Client: The target is a PD-(D/E)XK nuclease superfamily protein from Actinomycetes: MTADPRSFVRPDGTFDLPKMISEFTEFWMEHGEFLTSRDYYHEAAPQLVLMGFLQRVVNGGGYVDREYGVGTGRTDLLIRWPHTAEDGTRRLQREALELKVWREGRADPLRAGLGQLDRYLDRLGLATGVLVIFDQRPNAEDIVERTVITTATSPAGRTVTLVRA

The starting nanobody, numbered sequentially along its chain, is: EVQLVESGGGLVQPGGSLRLSCTTSTSNFKKFFMGWYRQAPGKQRELVASIDGIGVAVYADSMKGRFTISRDNARNTVFLEMNNLTTEDTAVYYCNAKKLIRIGNVRNYWGQGTQVTVSS

A model of the two together, with the target as the first chain:
Amino acid sequence: MTADPRSFVRPDGTFDLPKMISEFTEFWMEHGEFLTSRDYYHEAAPQLVLMGFLQRVVNGGGYVDREYGVGTGRTDLLIRWPHTAEDGTRRLQREALELKVWREGRADPLRAGLGQLDRYLDRLGLATGVLVIFDQRPNAEDIVERTVITTATSPAGRTVTLVRA
Amino acid sequence: EVQLVESGGGLVQPGGSLRLSCTTSTSNFKKFFMGWYRQAPGKQRELVASIDGIGVAVYADSMKGRFTISRDNARNTVFLEMNNLTTEDTAVYYCNAKKLIRIGNVRNYWGQGTQVTVSS
Repeated sequence: MTADPRSFVRPDGTFDLPKMISEFTEFWMEHGEFLTSRDYYHEAAPQLVLMGFLQRVVNGGGYVDREYGVGTGRTDLLIRWPHTAEDGTRRLQREALELKVWREGRADPLRAGLGQLDRYLDRLGLATGVLVIFDQRPNAEDIVERTVITTATSPAGRTVTLVRA
Repeated sequence: EVQLVESGGGLVQPGGSLRLSCTTSTSNFKKFFMGWYRQAPGKQRELVASIDGIGVAVYADSMKGRFTISRDNARNTVFLEMNNLTTEDTAVYYCNAKKLIRIGNVRNYWGQGTQVTVSS
């Protein structure tokens, strides 16, 4: 069975994390400002917007586990995606995300977020992960201009994906 | 397509200081995540420090505040200031530039390395 262009499952049965991130950032550029604005009846935290997107994407094929950091504005997410490899072996793909919100009066959370991602990856035994920083400052650049996918090196020396949104 | 040229290594006594420089050939320098790594004999290459295009520095957990990374985007150059050096800092130091091609696909560019030797 070939992958549907809107599917997040690769032909080998694995979860297409790059596609998920790319489509989330497109969704965010179109809707994120409205969904997180004070004019929205129940202002959605940016972490909840991403979590809702992820739940829809993994529906029926995988799981999203979550932990919230009290008083830090961070959220640890783990995508667990069971699949059958080409050799017939049942495997569990795991993808880790650390979510941070950058609010006015606070330093850029990059260094702290990378350190927190390192500790999360250490606990999980994973080589890499994704750091997502939602810039929620009143003076943030326009959402289209600030939403980028790039890379970073963590304090533990890991090459990770960095999303600023 | 990106060339990295390190300079500033050499022999120094314990307690001494060195400043490493790495110049790149790219017109898009500020879009690269830059870093310094080191490799001592018989050990794996390890991160020392890294810095994004706007100057936000990240230091490896093993560093104790003796090293400072900085960049000059006008000169396409990244620096590592190393102070209070000890014999444990003896290593080949490598400049690194990272560019994300796609998620899960990061292109690394490495310099040739510059030797730092701390010896009395």

Consultant: Every structure and effect on binding here is computed, not measured.

Client: Take F33Y in the binder's CDR1. The phenylalanine lies against the target's strand residues T151, A152 and T153. What does tyrosine do?

Consultant: Predicted affinity increases greatly. The ring keeps those contacts and gains a hydrogen bond to the backbone of target T153. The added hydroxyl probably anchors a ring that already fits. This variant becomes the current lead.

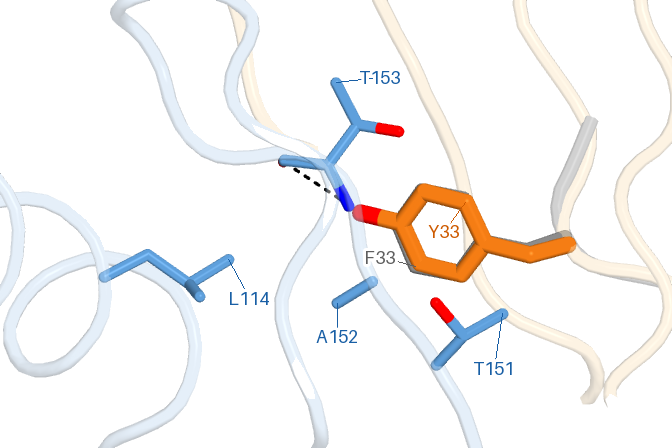
F33Y beside target T151, A152 and T153, with the old side chain gray, the new one orange and target residues blue. Here and below, any dashes link polar atoms that lie close in one sampled model; a bond that most other predictions lack is treated as absent in the text.

Client: In CDR3, V106 rests on target T151 and T159. How does V106I fare?

Consultant: It ranks far worse, so valine stays. Isoleucine still meets T151 but loses T159. Despite the similar chemistry, its extra carbon may keep it from settling against both threonines.

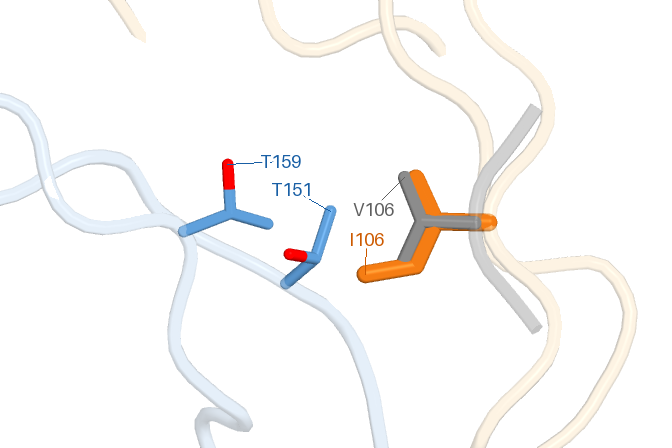
V106I with target T151 and T159.

Client: What about G53S in CDR2, where the glycine makes no consistent contact with the target?

Consultant: The modelled interaction gets much weaker, and glycine is kept. Serine makes no lasting contact either, so the contacts don't explain this. The loop may need a backbone shape that glycine adopts more easily.

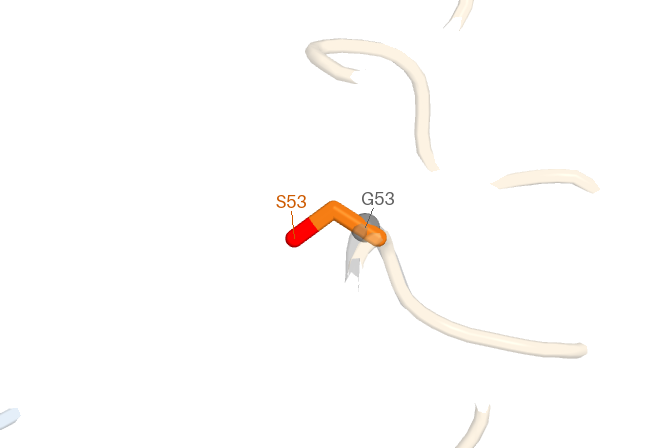
G53S, with no target residue near enough to draw.

Client: The binder's I103, in CDR3, touches target P18 and I21 on a helix and I149 on a strand. What happens with I103P?

Consultant: It is far inferior by the score and is dropped. No reliable binding pose emerges. Proline shortens the nonpolar reach and restricts the backbone, either of which could unseat the loop from this hydrophobic patch.

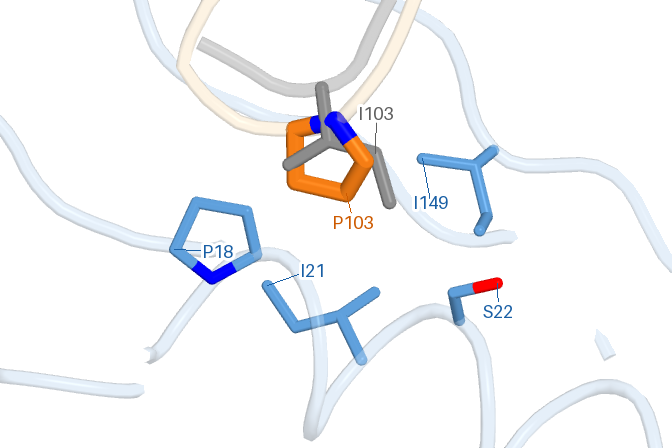
I103P near target P18, I21 and I149.

Client: Also in CDR3, K98 leans on target T159. What does K98E do?

Consultant: Predicted affinity decreases sharply, so lysine remains. The variant cannot be placed with confidence, leaving the cause uncertain. Glutamate reverses the charge and is shorter, which might cost the T159 contact or disturb CDR3 itself.

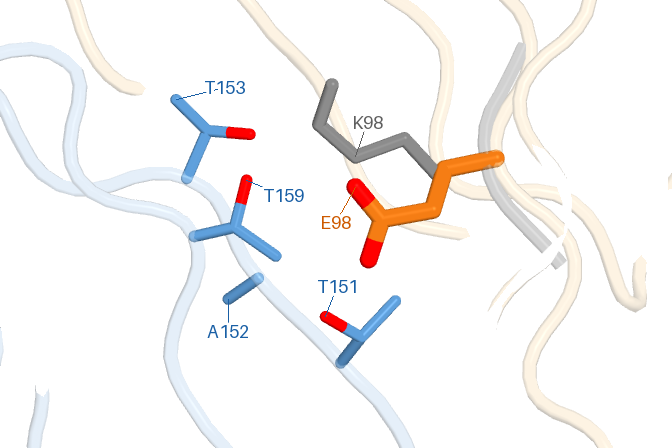
K98E laid onto the earlier design's pose, near target T151, T153 and T159.

Client: The binder's Y33 covers target T151, A152 and T153 and bonds to the T153 backbone. How does Y33E compare?

Consultant: It ranks worse than the current lead. Glutamate keeps the backbone hydrogen bond, adds another to T153 and still touches A152, but it loses T151. The extra bond apparently cannot replace the ring's broad surface, and tyrosine stays.

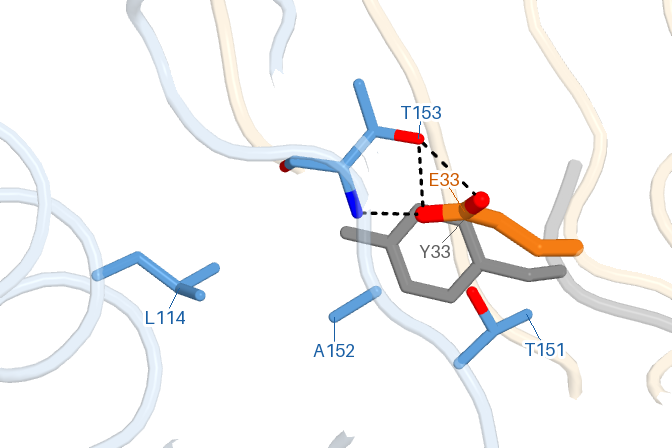
Y33E against target T151, A152 and T153.

Client: Back at the binder's I103, which sits against target P18, I21 and I149, what comes of I103F?

Consultant: The modelled interaction gets far weaker, and the change is discarded. There is no trustworthy pose to inspect. Hydrophobicity alone seems insufficient here, perhaps because a rigid ring fits less well than a branched side chain.

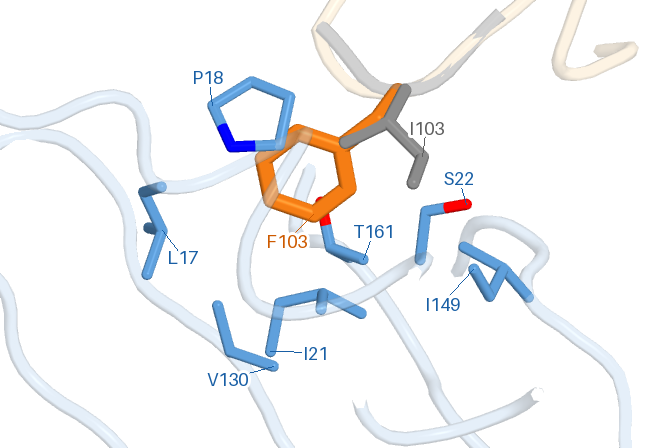
I103F among target L17, P18, I21, I149 and T161.

Client: In CDR2, D52 forms a salt bridge with target R164. And if we consider D52E?

Consultant: That variant is far superior by the score. Glutamate preserves the salt bridge and also reaches target L110, although it comes near the like charge of target D108. The extra methylene probably supplies packing and reach that outweigh the repulsion. The current lead now carries F33Y and D52E.

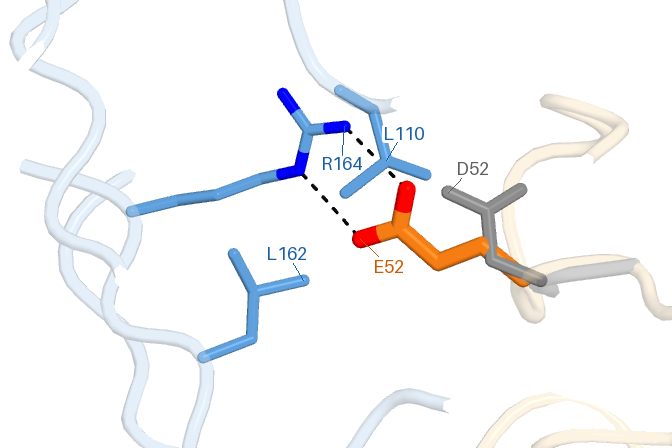
D52E with target L110, L162 and R164.

Client: On that background, Y33N replaces the binder's ring on target T151 to T153, with its backbone hydrogen bond. What follows?

Consultant: Predicted affinity decreases, so Y33 is retained. Asparagine only grazes that stretch, and the hydrogen bond disappears. It is probably too short to cover the strand and reach its backbone.

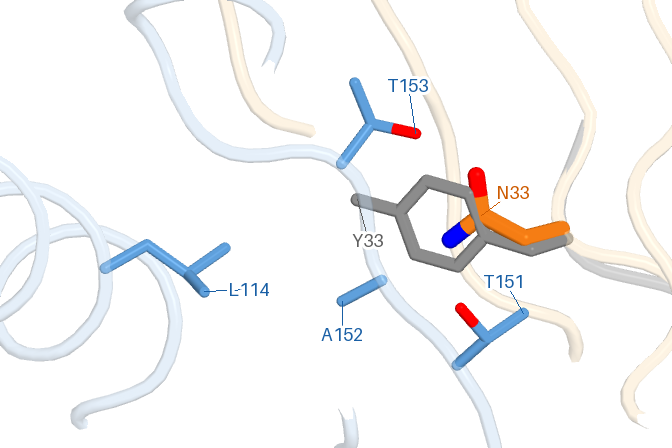
Y33N alongside target T151, A152 and T153.

Client: With E52 present, the binder's I103 still contacts target P18, I21 and I149. How does I103F do in this setting?

Consultant: Again it ranks far worse and is left out. This time there is a pose, in which phenylalanine keeps those partners and adds target L17 and T161. The contacts alone don't explain the loss, though accommodating the ring may strain the loop. Touching more residues need not mean fitting better.

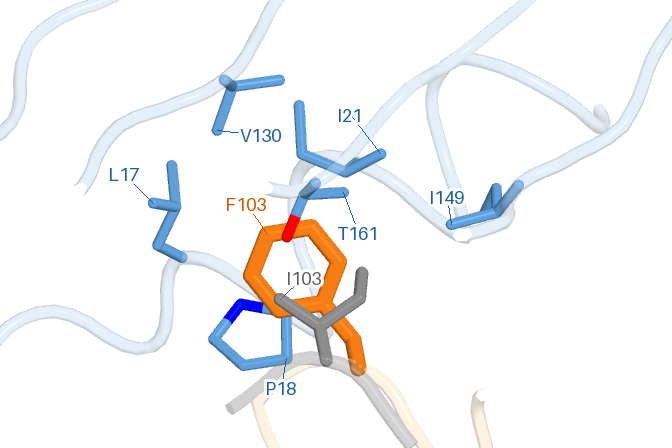
I103F surrounded by target L17, P18, I21, I149 and T161.

Client: V58 in CDR2 nestles among the target's helix residues L110, R111 and L114 and its loop residue P155. What is the effect of V58Y?

Consultant: There is a large decrease in predicted affinity, so valine stays. The variant has no dependable pose. Tyrosine is plausibly too bulky for the space between helix and loop.

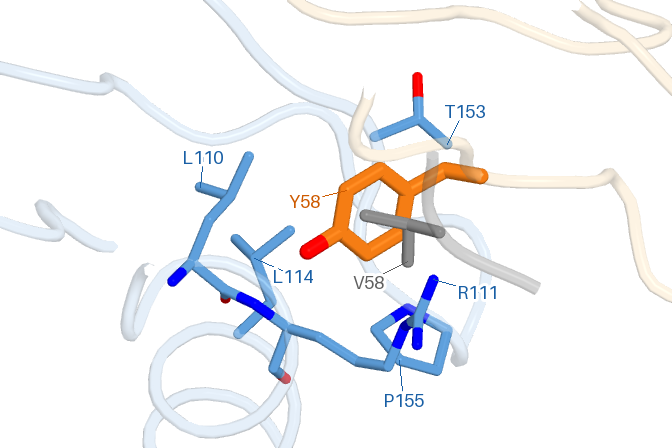
V58Y near target L110, R111, L114 and P155.

Client: Consider E52I, V56M and Y59W together in CDR2. E52 pairs with target R164 and touches L110, V56 meets target D108 and L110, and Y59 brushes target R111 and P155.

Consultant: The combination is far inferior by the score, and none of it is kept. The nanobody adopts a different pose, with I52 on target F27 and Y40, M56 on target F27, G52, F53 and R56, and W59 on target H42. Losing the salt bridge while adding hydrophobic bulk may encourage the move, but no single change can be blamed.

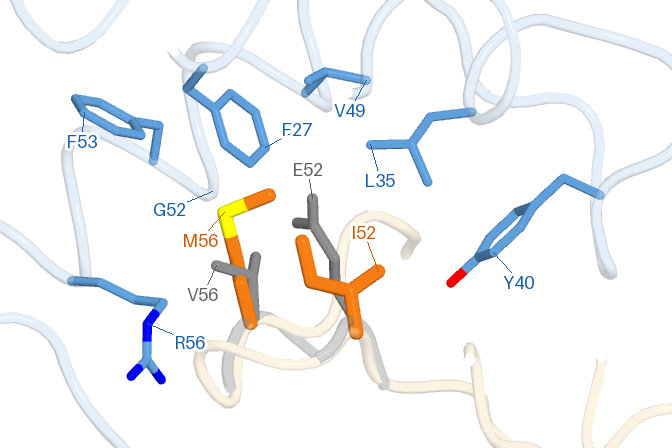
V56M and E52I, with the old binder laid onto the new pose, near target F27, Y40, F53 and R56.

Client: How about Y33R, Y59F and L100M? Y33 holds the target's T151 to T153 stretch, Y59 skims target R111 and P155, and L100 in CDR3 lies on target I149 and T150.

Consultant: Together they make the modelled interaction much weaker, and the current lead stands. No convincing pose is found. Removing Y33 is a reasonable suspect, given its other replacements, but this variant doesn't separate the changes.

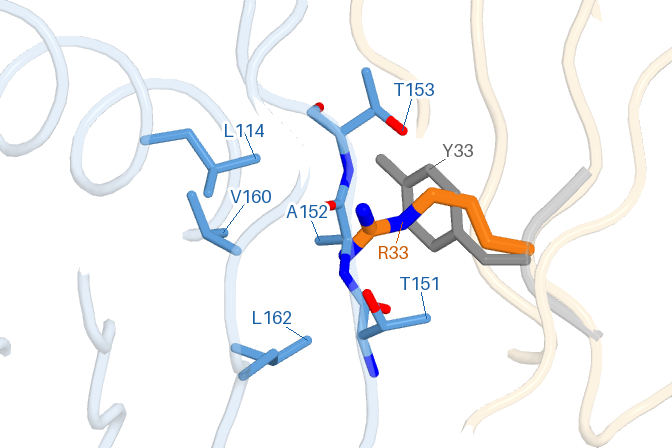
Y33R laid onto the earlier design's pose, beside target T151, A152 and T153.

Client: What does E52Y do alone, at the binder position that bridges to target R164 and rests on L110?

Consultant: It ranks far worse, so glutamate remains. Where this variant would sit is unclear. Tyrosine cannot form the salt bridge and needs more room, which suggests a preference for a flexible acid here.

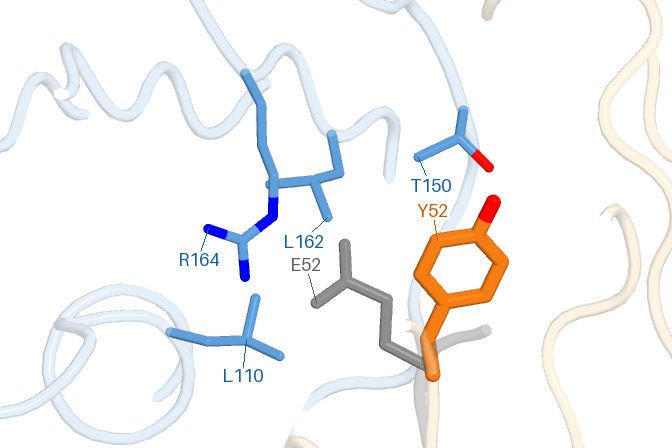
E52Y laid onto the earlier design's pose, near target L110, L162 and R164.

Client: Another variant combines Y33F, Y59D and I103D. Beforehand, Y33 bonds to the target's T153 backbone, Y59 lightly meets target R111 and P155, and I103 contacts target P18, I21 and I149.

Consultant: Predicted affinity decreases steeply, and the set is rejected. F33 keeps the strand packing without the hydrogen bond, D59 only grazes R111, and D103 scarcely reaches P18. The binder's framework L47 also loses target T153 and P155, while E52 gains target L162. The missing hydroxyl and a charge facing a hydrophobic patch are both plausible costs, though their shares are unknown.

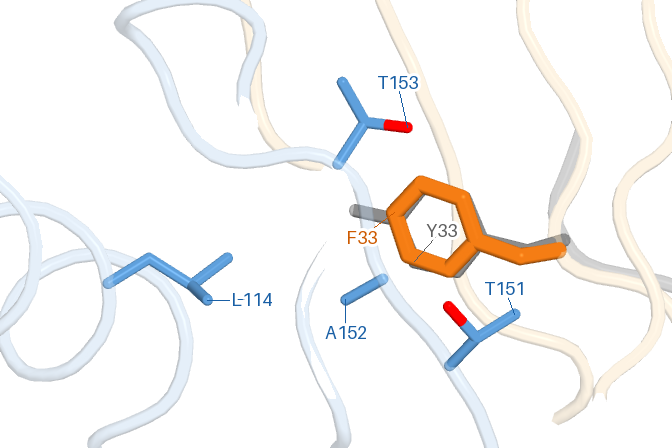
Y33F next to target T151, A152 and T153.

Client: What about I54S and V56I in CDR2, with I103V? I54 has only glancing contact with target D108 and R164, V56 touches target D108 and L110, and I103 meets target P18, I21 and I149.

Consultant: This variant ranks better and becomes the current lead. S54 has no persistent target contact, I56 keeps D108 and L110, and V103 holds P18 and I21 while trading I149 for target T161. Valine may fit that patch more comfortably, or serine may remove poorly buried hydrophobic surface, but the credit belongs to the whole set.

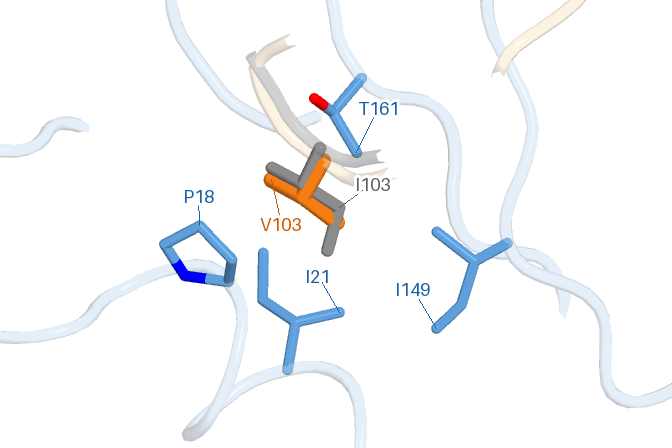
I103V with target P18, I21, I149 and T161.

Client: The binder's V106 still spans target T151 and T159. How does V106Y turn out?

Consultant: The modelled interaction gets weaker, so valine is kept. Tyrosine touches T159 and hydrogen bonds to it, and the binder's K98 gains contact there too, but position 106 loses T151. As with isoleucine, giving up one of the threonines seems costly.

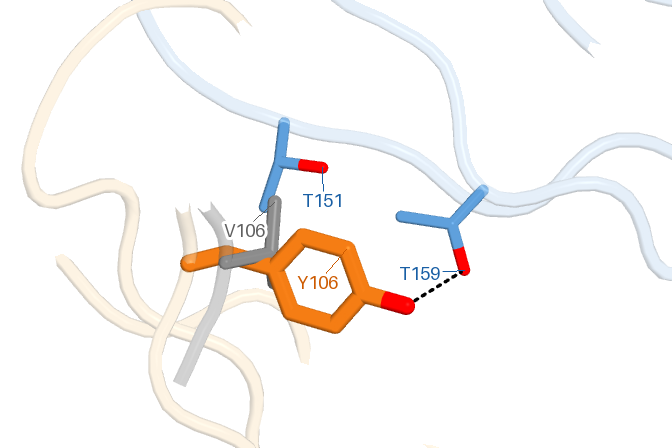
V106Y beside target T151 and T159.

Client: Which design comes out best overall?

Consultant: The one carrying F33Y, D52E, I54S, V56I and I103V, which ranks far better than the start and has a confidently predicted interface: EVQLVESGGGLVQPGGSLRLSCTTSTSNFKKFYMGWYRQAPGKQRELVASIEGSGIAVYADSMKGRFTISRDNARNTVFLEMNNLTTEDTAVYYCNAKKLIRVGNVRNYWGQGTQVTVSS

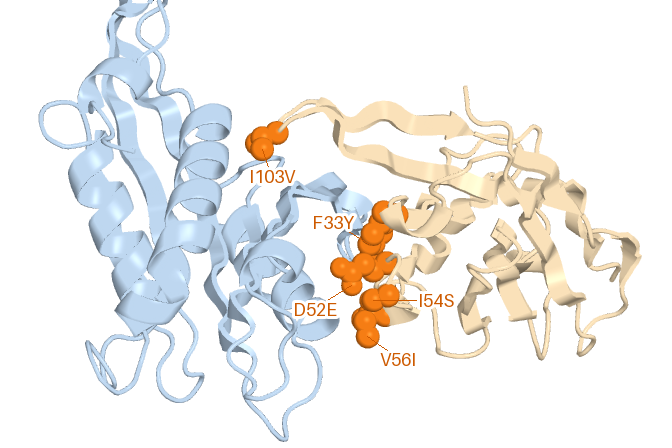
The final complex, with the target pale blue, the binder pale orange and side chains that differ from the start as orange spheres.

Client: So what does this target want from a binder?

Consultant: The predictions most clearly favor tyrosine at binder position 33, covering the target's T151 to T153 strand and bonding to its backbone, and glutamate at 52, reaching both target R164 and L110. Around these they favor compact, branched side chains: valine at 58 against target L114 and P155, valine at 106 across target T151 and T159, and valine or isoleucine at 56 and 103, facing target L110 and the P18 and I21 patch respectively.

The binder's L47 and L100 add modelled packing, and its A57 and D61 make backbone hydrogen bonds to target R111 and P155, though no variant isolates their value. The predictions also favor keeping G53 and K98. They disfavor rings at 52, 58, 103 and 106, isoleucine at 106, losing the ring at 33, and probably a charge at 103. Where a new hydrogen bond comes at the expense of existing packing, they favor keeping the packing.